# Residue swaps in a minibinder against a LuxR family regulator

The target was a LuxR family transcriptional regulator from Methylophilaceae.

Target sequence: MNFLVSKNPALIDHFWSALQENGNAQLLPNFAELTWRGATSGKGLALIDTNVADFKGPAGLAHLKRTNPDIKILLLTEQLSPENELSALAAGAAGSCGPNLLPDKIRQILATVEDGGVWISSAALPQLLQRLKRWESNTQAEQNAKNHNGSDHHASMAGLTPREREIVNLVAKGDSNKIIARELNITDRTVKAHLSIIFQKLKVNDRLQLALLANRAMAE

Starting binder sequence: SARERVVEAFRRLERRAKERGDDNNPNIKELRELVEKALSRDGSDELFSFLYKIIKFLYFQINS

Every verdict on binding came from a predicted interface score, and the structures too were computed rather than measured.

## Design 1: E46R

Binder E46, on helix 3, had no lasting target partner. Reversing its charge was predicted to be tolerated, and the starting design remained the running best. Arginine found no partner either, which may explain the indifference, although the binder moved and its K56 stopped resting against target D115.

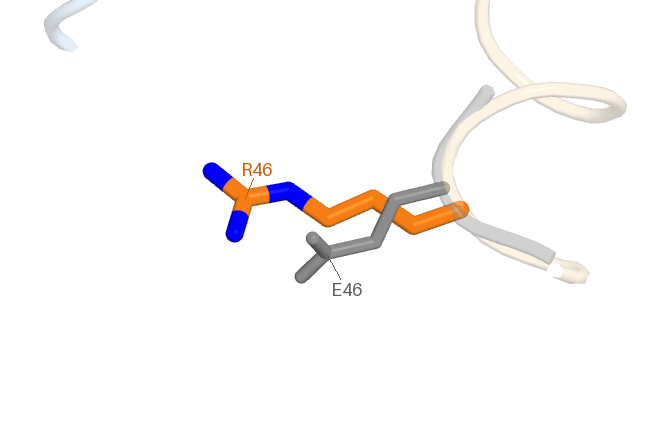
E46R, with the old binder overlaid on the new pose: old side chains are gray, new ones orange and target residues blue, though none lies close enough here. In every panel, a dashed line is a polar contact in that particular model; the discussion ignores those that don't recur across predictions.

## Design 2: F57W and F60T

On binder helix 3, F57 lay against target V118, W119, I120 and L125, while F60 touched target T112 and hydrogen-bonded through its backbone to Q108. The pair of swaps was predicted to be damaging and was dropped. The binder could not be placed reliably. Tryptophan may have crowded the hydrophobic patch, or threonine covered too little surface.

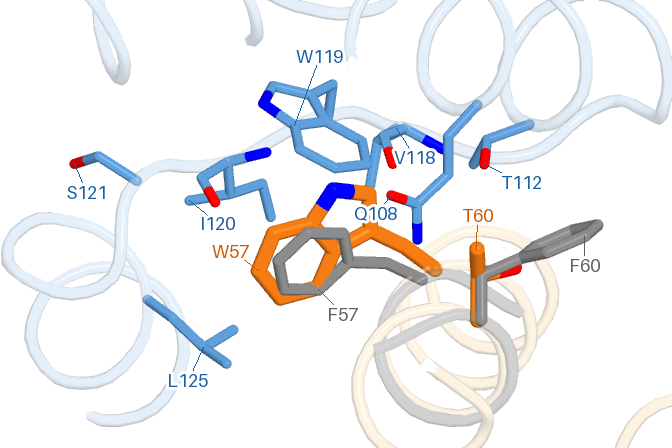
F57W and F60T, overlaid on the earlier pose near target Q108, T112, V118, W119 and L125.

## Design 3: N27D and L34K

On binder helix 2, N27 touched target L125 and L129, and L34 met target L132 and K133. By the score, this design was far inferior to the running best. No trustworthy pose emerged. Burying charges against leucines would cost them their surrounding water, a plausible penalty for either swap.

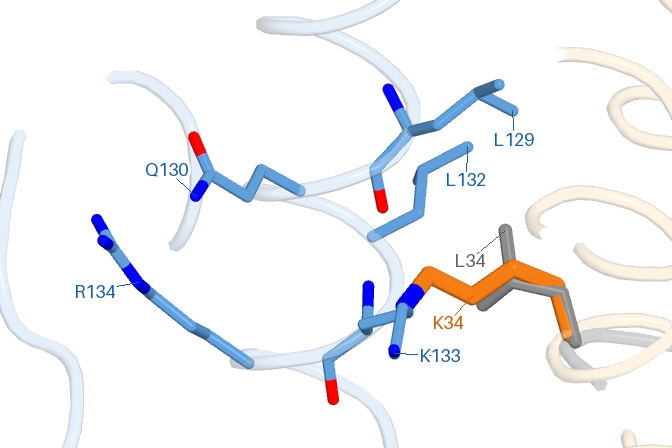
L34K, overlaid on the earlier pose beside target L129, L132 and K133.

## Design 4: L47Y

Binder L47, on helix 3, only grazed target E136. Tyrosine was predicted to be tolerated but was not kept. It reached target L132, W135 and E136 and hydrogen-bonded to the L132 backbone. These added contacts did not explain the level result.

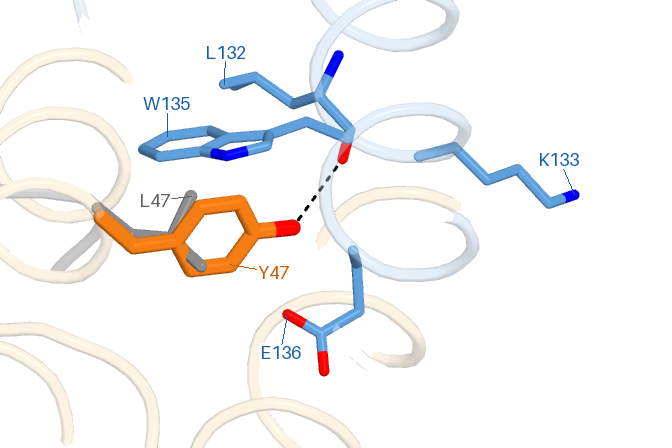
L47Y beside target L132, W135 and E136.

## Design 5: G43Q

G43, in a binder loop, made no consistent contact with the target. Glutamine was predicted to be advantageous, and this design became the running best.

The new residue lay against target E136 and hydrogen-bonded to both its backbone and its side chain. Binder L34, R41 and L47 also settled against E136, while binder E30 left target L129. An amide can both donate and accept hydrogen bonds, so glutamine probably gave the loop an anchor that glycine lacked.

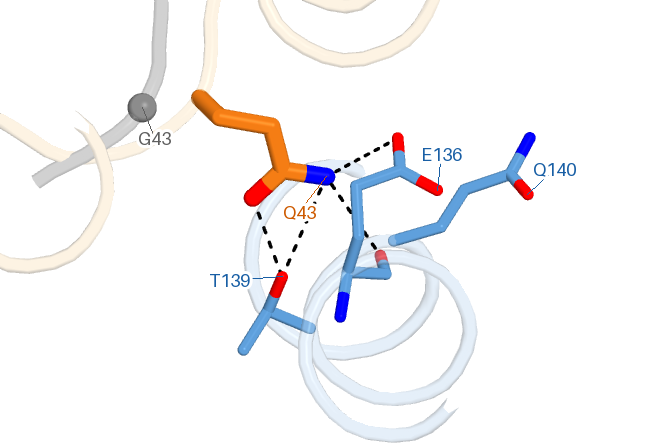
G43Q with target E136, T139 and Q140.

## Design 6: Q43W, L47Y and K53L

Binder Q43 held the loop's hydrogen bonds to target E136. On helix 3, L47 touched target W135 and E136, and K53 touched target G117 and V118. The combination was inferior by the score and was discarded.

In an altered pose, W43 met target E136 and T139 without hydrogen bonds, Y47 met target L132 and W135, and L53 met target L89 and V118. Since L47Y alone had been tolerated, suspicion fell on the lost loop bonds or the missing lysine.

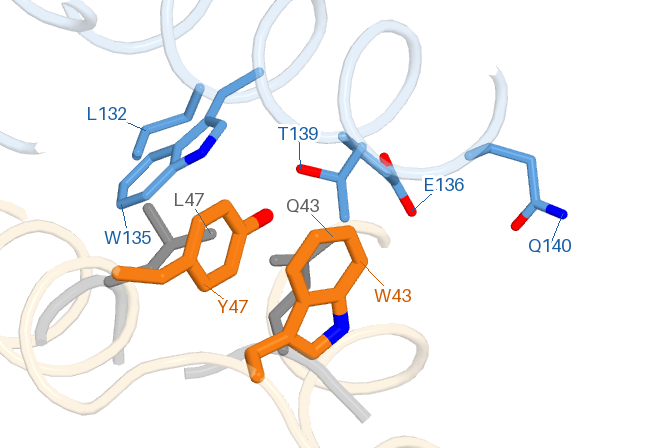
Q43W and L47Y near target L132, W135, E136 and T139.

## Design 7: F50M

Binder F50, on helix 3, rested on target V118, L128 and L132. Methionine was superior by the score and joined G43Q in the running best.

M50 retained only target L132, but binder L47, F57 and F60 gained contacts with target L132, T112 and A111, respectively. Replacing a rigid ring with a flexible, still hydrophobic chain may have let the whole helix sit more closely.

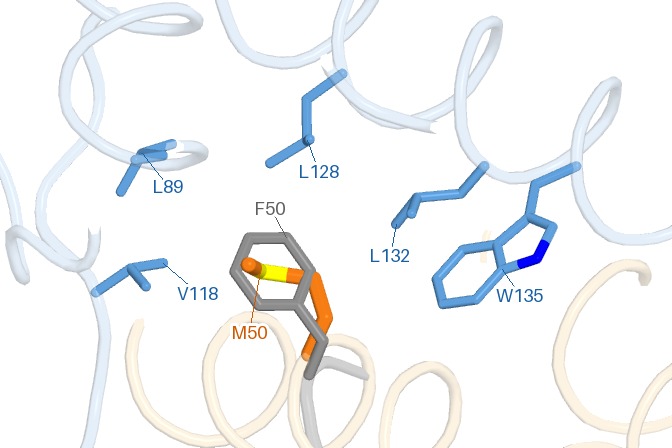
F50M among target L89, V118, L128, L132 and W135.

## Design 8: L34H and K53A

Binder L34 touched target L132, K133 and E136 from helix 2. On helix 3, K53 lay along target G117 and V118, sharing a backbone-to-backbone hydrogen bond with the latter. Together the swaps were predicted to be severely damaging, and neither was kept. With no dependable pose, the cause was uncertain: histidine may have been too polar, or alanine too short to replace lysine's hydrocarbon stem.

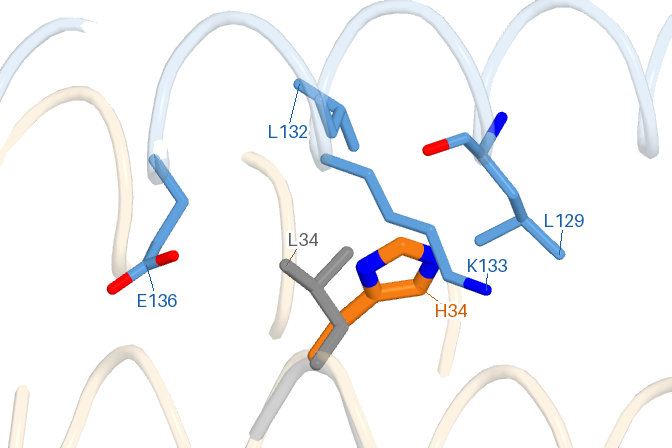
L34H, overlaid on the earlier pose near target L129, L132, K133 and E136.

## Design 9: K37R, E46Y and F57Y

Binder K37, on helix 2, brushed target E136. On helix 3, E46 now touched target W135, and F57 covered target T112, V118, W119 and I120. By the score, the result was inferior, so the running best stood.

R37 formed a salt bridge with target E136 and a hydrogen bond with S137. Y46 reached target R216, and Y57 added target L125 and a hydrogen bond to the I120 backbone. However, binder Q43 lost its bond to the target E136 backbone. That loss, or the cost of burying a hydroxyl, may have outweighed the gains.

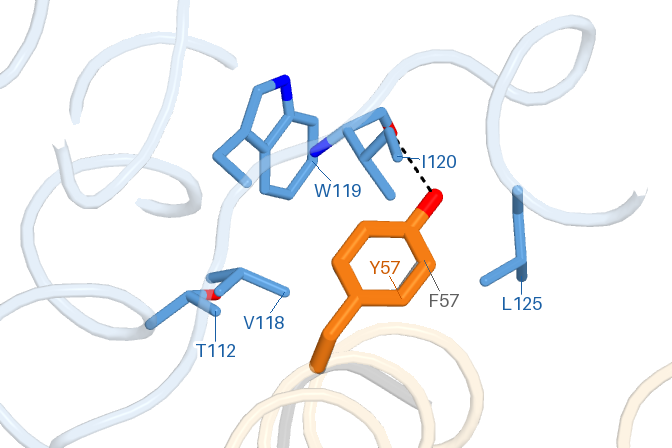
F57Y against target T112, V118, W119, I120 and L125.

## Design 10: Q43K, M50Y and L58F

Binder loop residue Q43 hydrogen-bonded to target E136 and T139. On helix 3, M50 touched target L132, and L58 skimmed target L125. This design was far inferior by the score and was set aside.

The binder repositioned. K43 kept the bond to the target E136 backbone and paired with target D175, but lost glutamine's other hydrogen bonds. Y50 spread over target V118, L128, L132 and L208, and F58 met target L125. Binder L47 and F57 lost the contacts gained with F50M, suggesting that a ring at position 50 again hindered seating, though no swap was isolated.

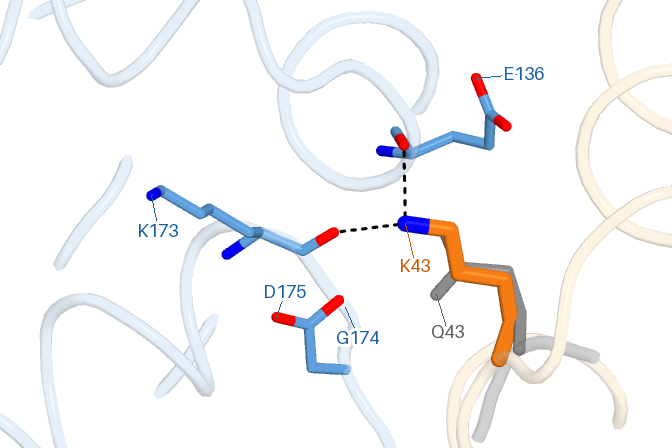
Q43K, with the old binder overlaid on the new pose, near target E136 and D175.

## Design 11: E46I and K53Y

On binder helix 3, E46 leaned on target W135, and K53 on target G117 and V118. These swaps were predicted to be highly damaging and were rejected. The complex could not be modelled with confidence. Every design replacing K53 had fared poorly, hinting that lysine suited this target loop, but each had carried other swaps too.

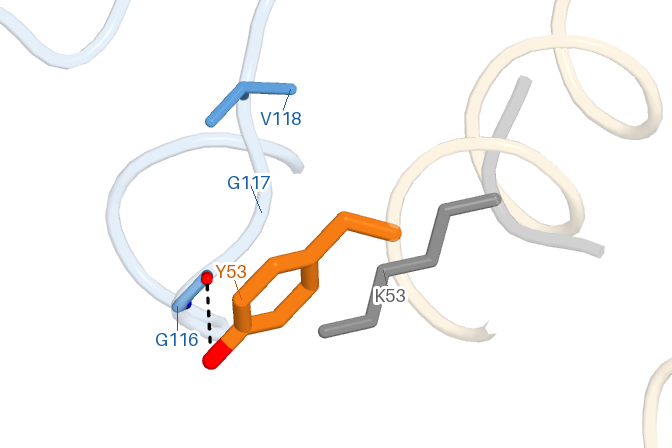
K53Y beside target G116, G117 and V118.

## Design 12: D45P, I54V and F60H

Along binder helix 3, D45 had no regular partner, I54 touched target L128 and L129, and F60 touched target A111, T112 and D115. The trio was predicted to be advantageous, and all three entered the running best.

P45 reached target R216, while the smaller V54 made only glancing contacts. H60 kept the ring's neighbours, hydrogen-bonded to target D115 and bonded through its backbone to target Q108. Histidine plausibly suited this polar edge, and proline may have steadied the helix's start, but the credit could not be divided.

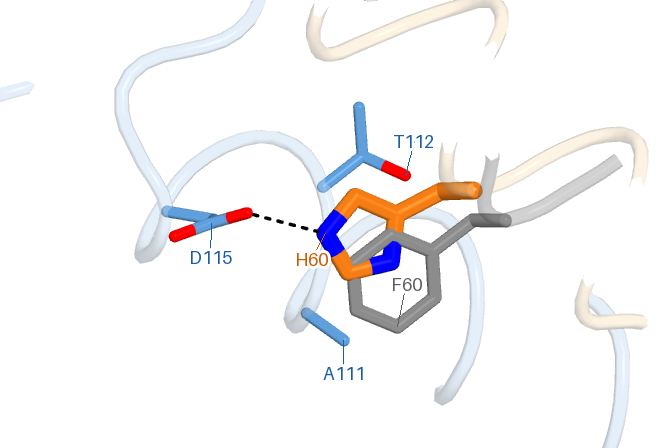
F60H with target A111, T112 and D115.

## Design 13: R16L and L34I

Binder R16, on helix 1, had no stable target contact, while L34, on helix 2, met target L132, K133 and E136. Superior by the score, this design became the running best.

L16 remained unengaged. I34 exchanged target E136 for L129, and binder E33 recovered a salt bridge to target K133 that design 12 had lost. Isoleucine's branched shape may have fitted the target leucines better, although L16 could have helped through the binder's own fold.

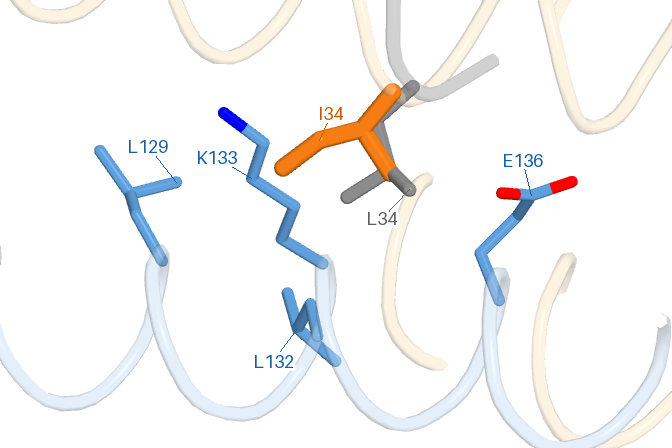
L34I beside target L129, L132, K133 and E136.

## Design 14: H60D

Binder H60, on helix 3, covered target A111, T112 and D115, with hydrogen bonds to Q108 and D115. Aspartate was predicted to be damaging, so histidine stayed. D60 made only a hydrogen bond to target T112, and binder F57 lost target L125. The short acid probably sacrificed the ring's coverage while repelling target D115.

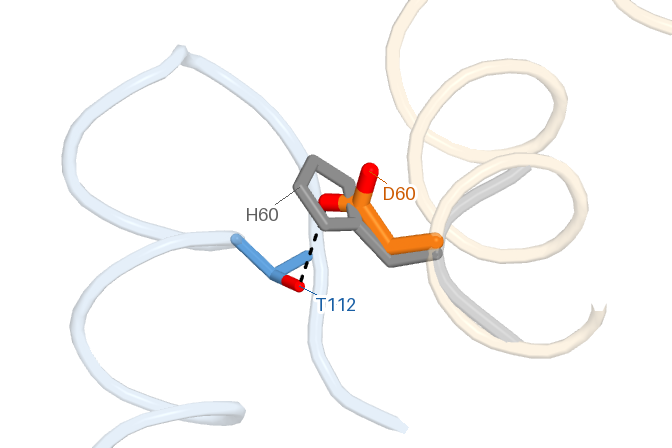
H60D, with the old binder overlaid on the new pose, beside target T112.

## Design 15: N27S

Binder N27, on helix 2, rested against target L125 and L129. Serine was predicted to be tolerated, leaving the running best unchanged. It merely brushed both leucines, suggesting that close contact here contributed little.

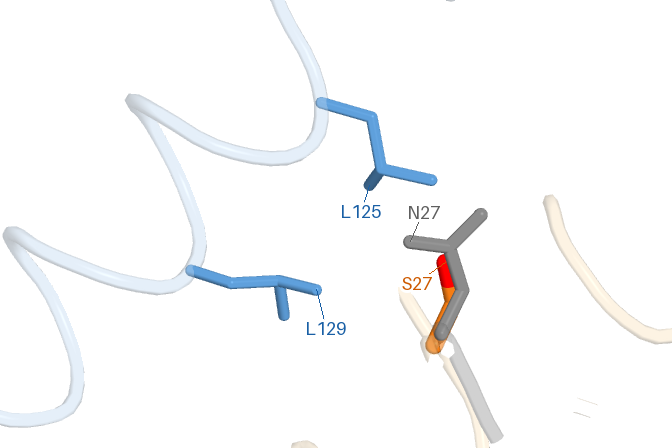
N27S near target L125 and L129.

## The overall best and what the target wanted

Design 13 was the overall best, far superior to the start by the score, with a confidently predicted interface. It carried R16L, L34I, G43Q, D45P, F50M, I54V and F60H.

Final binder sequence: SARERVVEAFRRLERLAKERGDDNNPNIKELREIVEKALSRDQSPELFSMLYKVIKFLYHQINS

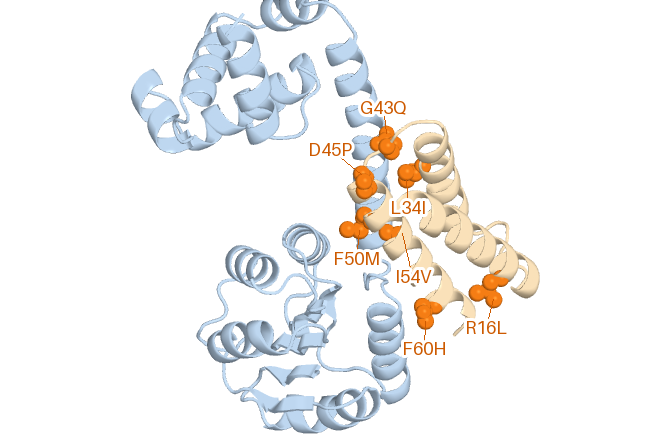
The final complex, with the target pale blue, the binder pale orange and side chains differing from the start as orange spheres.

The predictions favored a hydrophobic centre without excess bulk: binder I34, M50 and V54 against target L128, L129 and L132, and binder F57 over target V118, W119, I120 and L125. Around it they favored polar partners, notably an amide at binder position 43 for target E136 and histidine at 60 for target D115. Binder K53 lined the target loop, while binder E33, R41 and K56 formed salt bridges with target K133, E136 and D115, respectively.

Single swaps gave the clearest advice: glutamine over glycine at 43, methionine over phenylalanine at 50, and no aspartate at 60. Combined swaps argued more tentatively against polar or charged residues at 34, larger rings at 57, and replacing Q43 or K53. Extra contacts alone did not reliably improve predicted binding.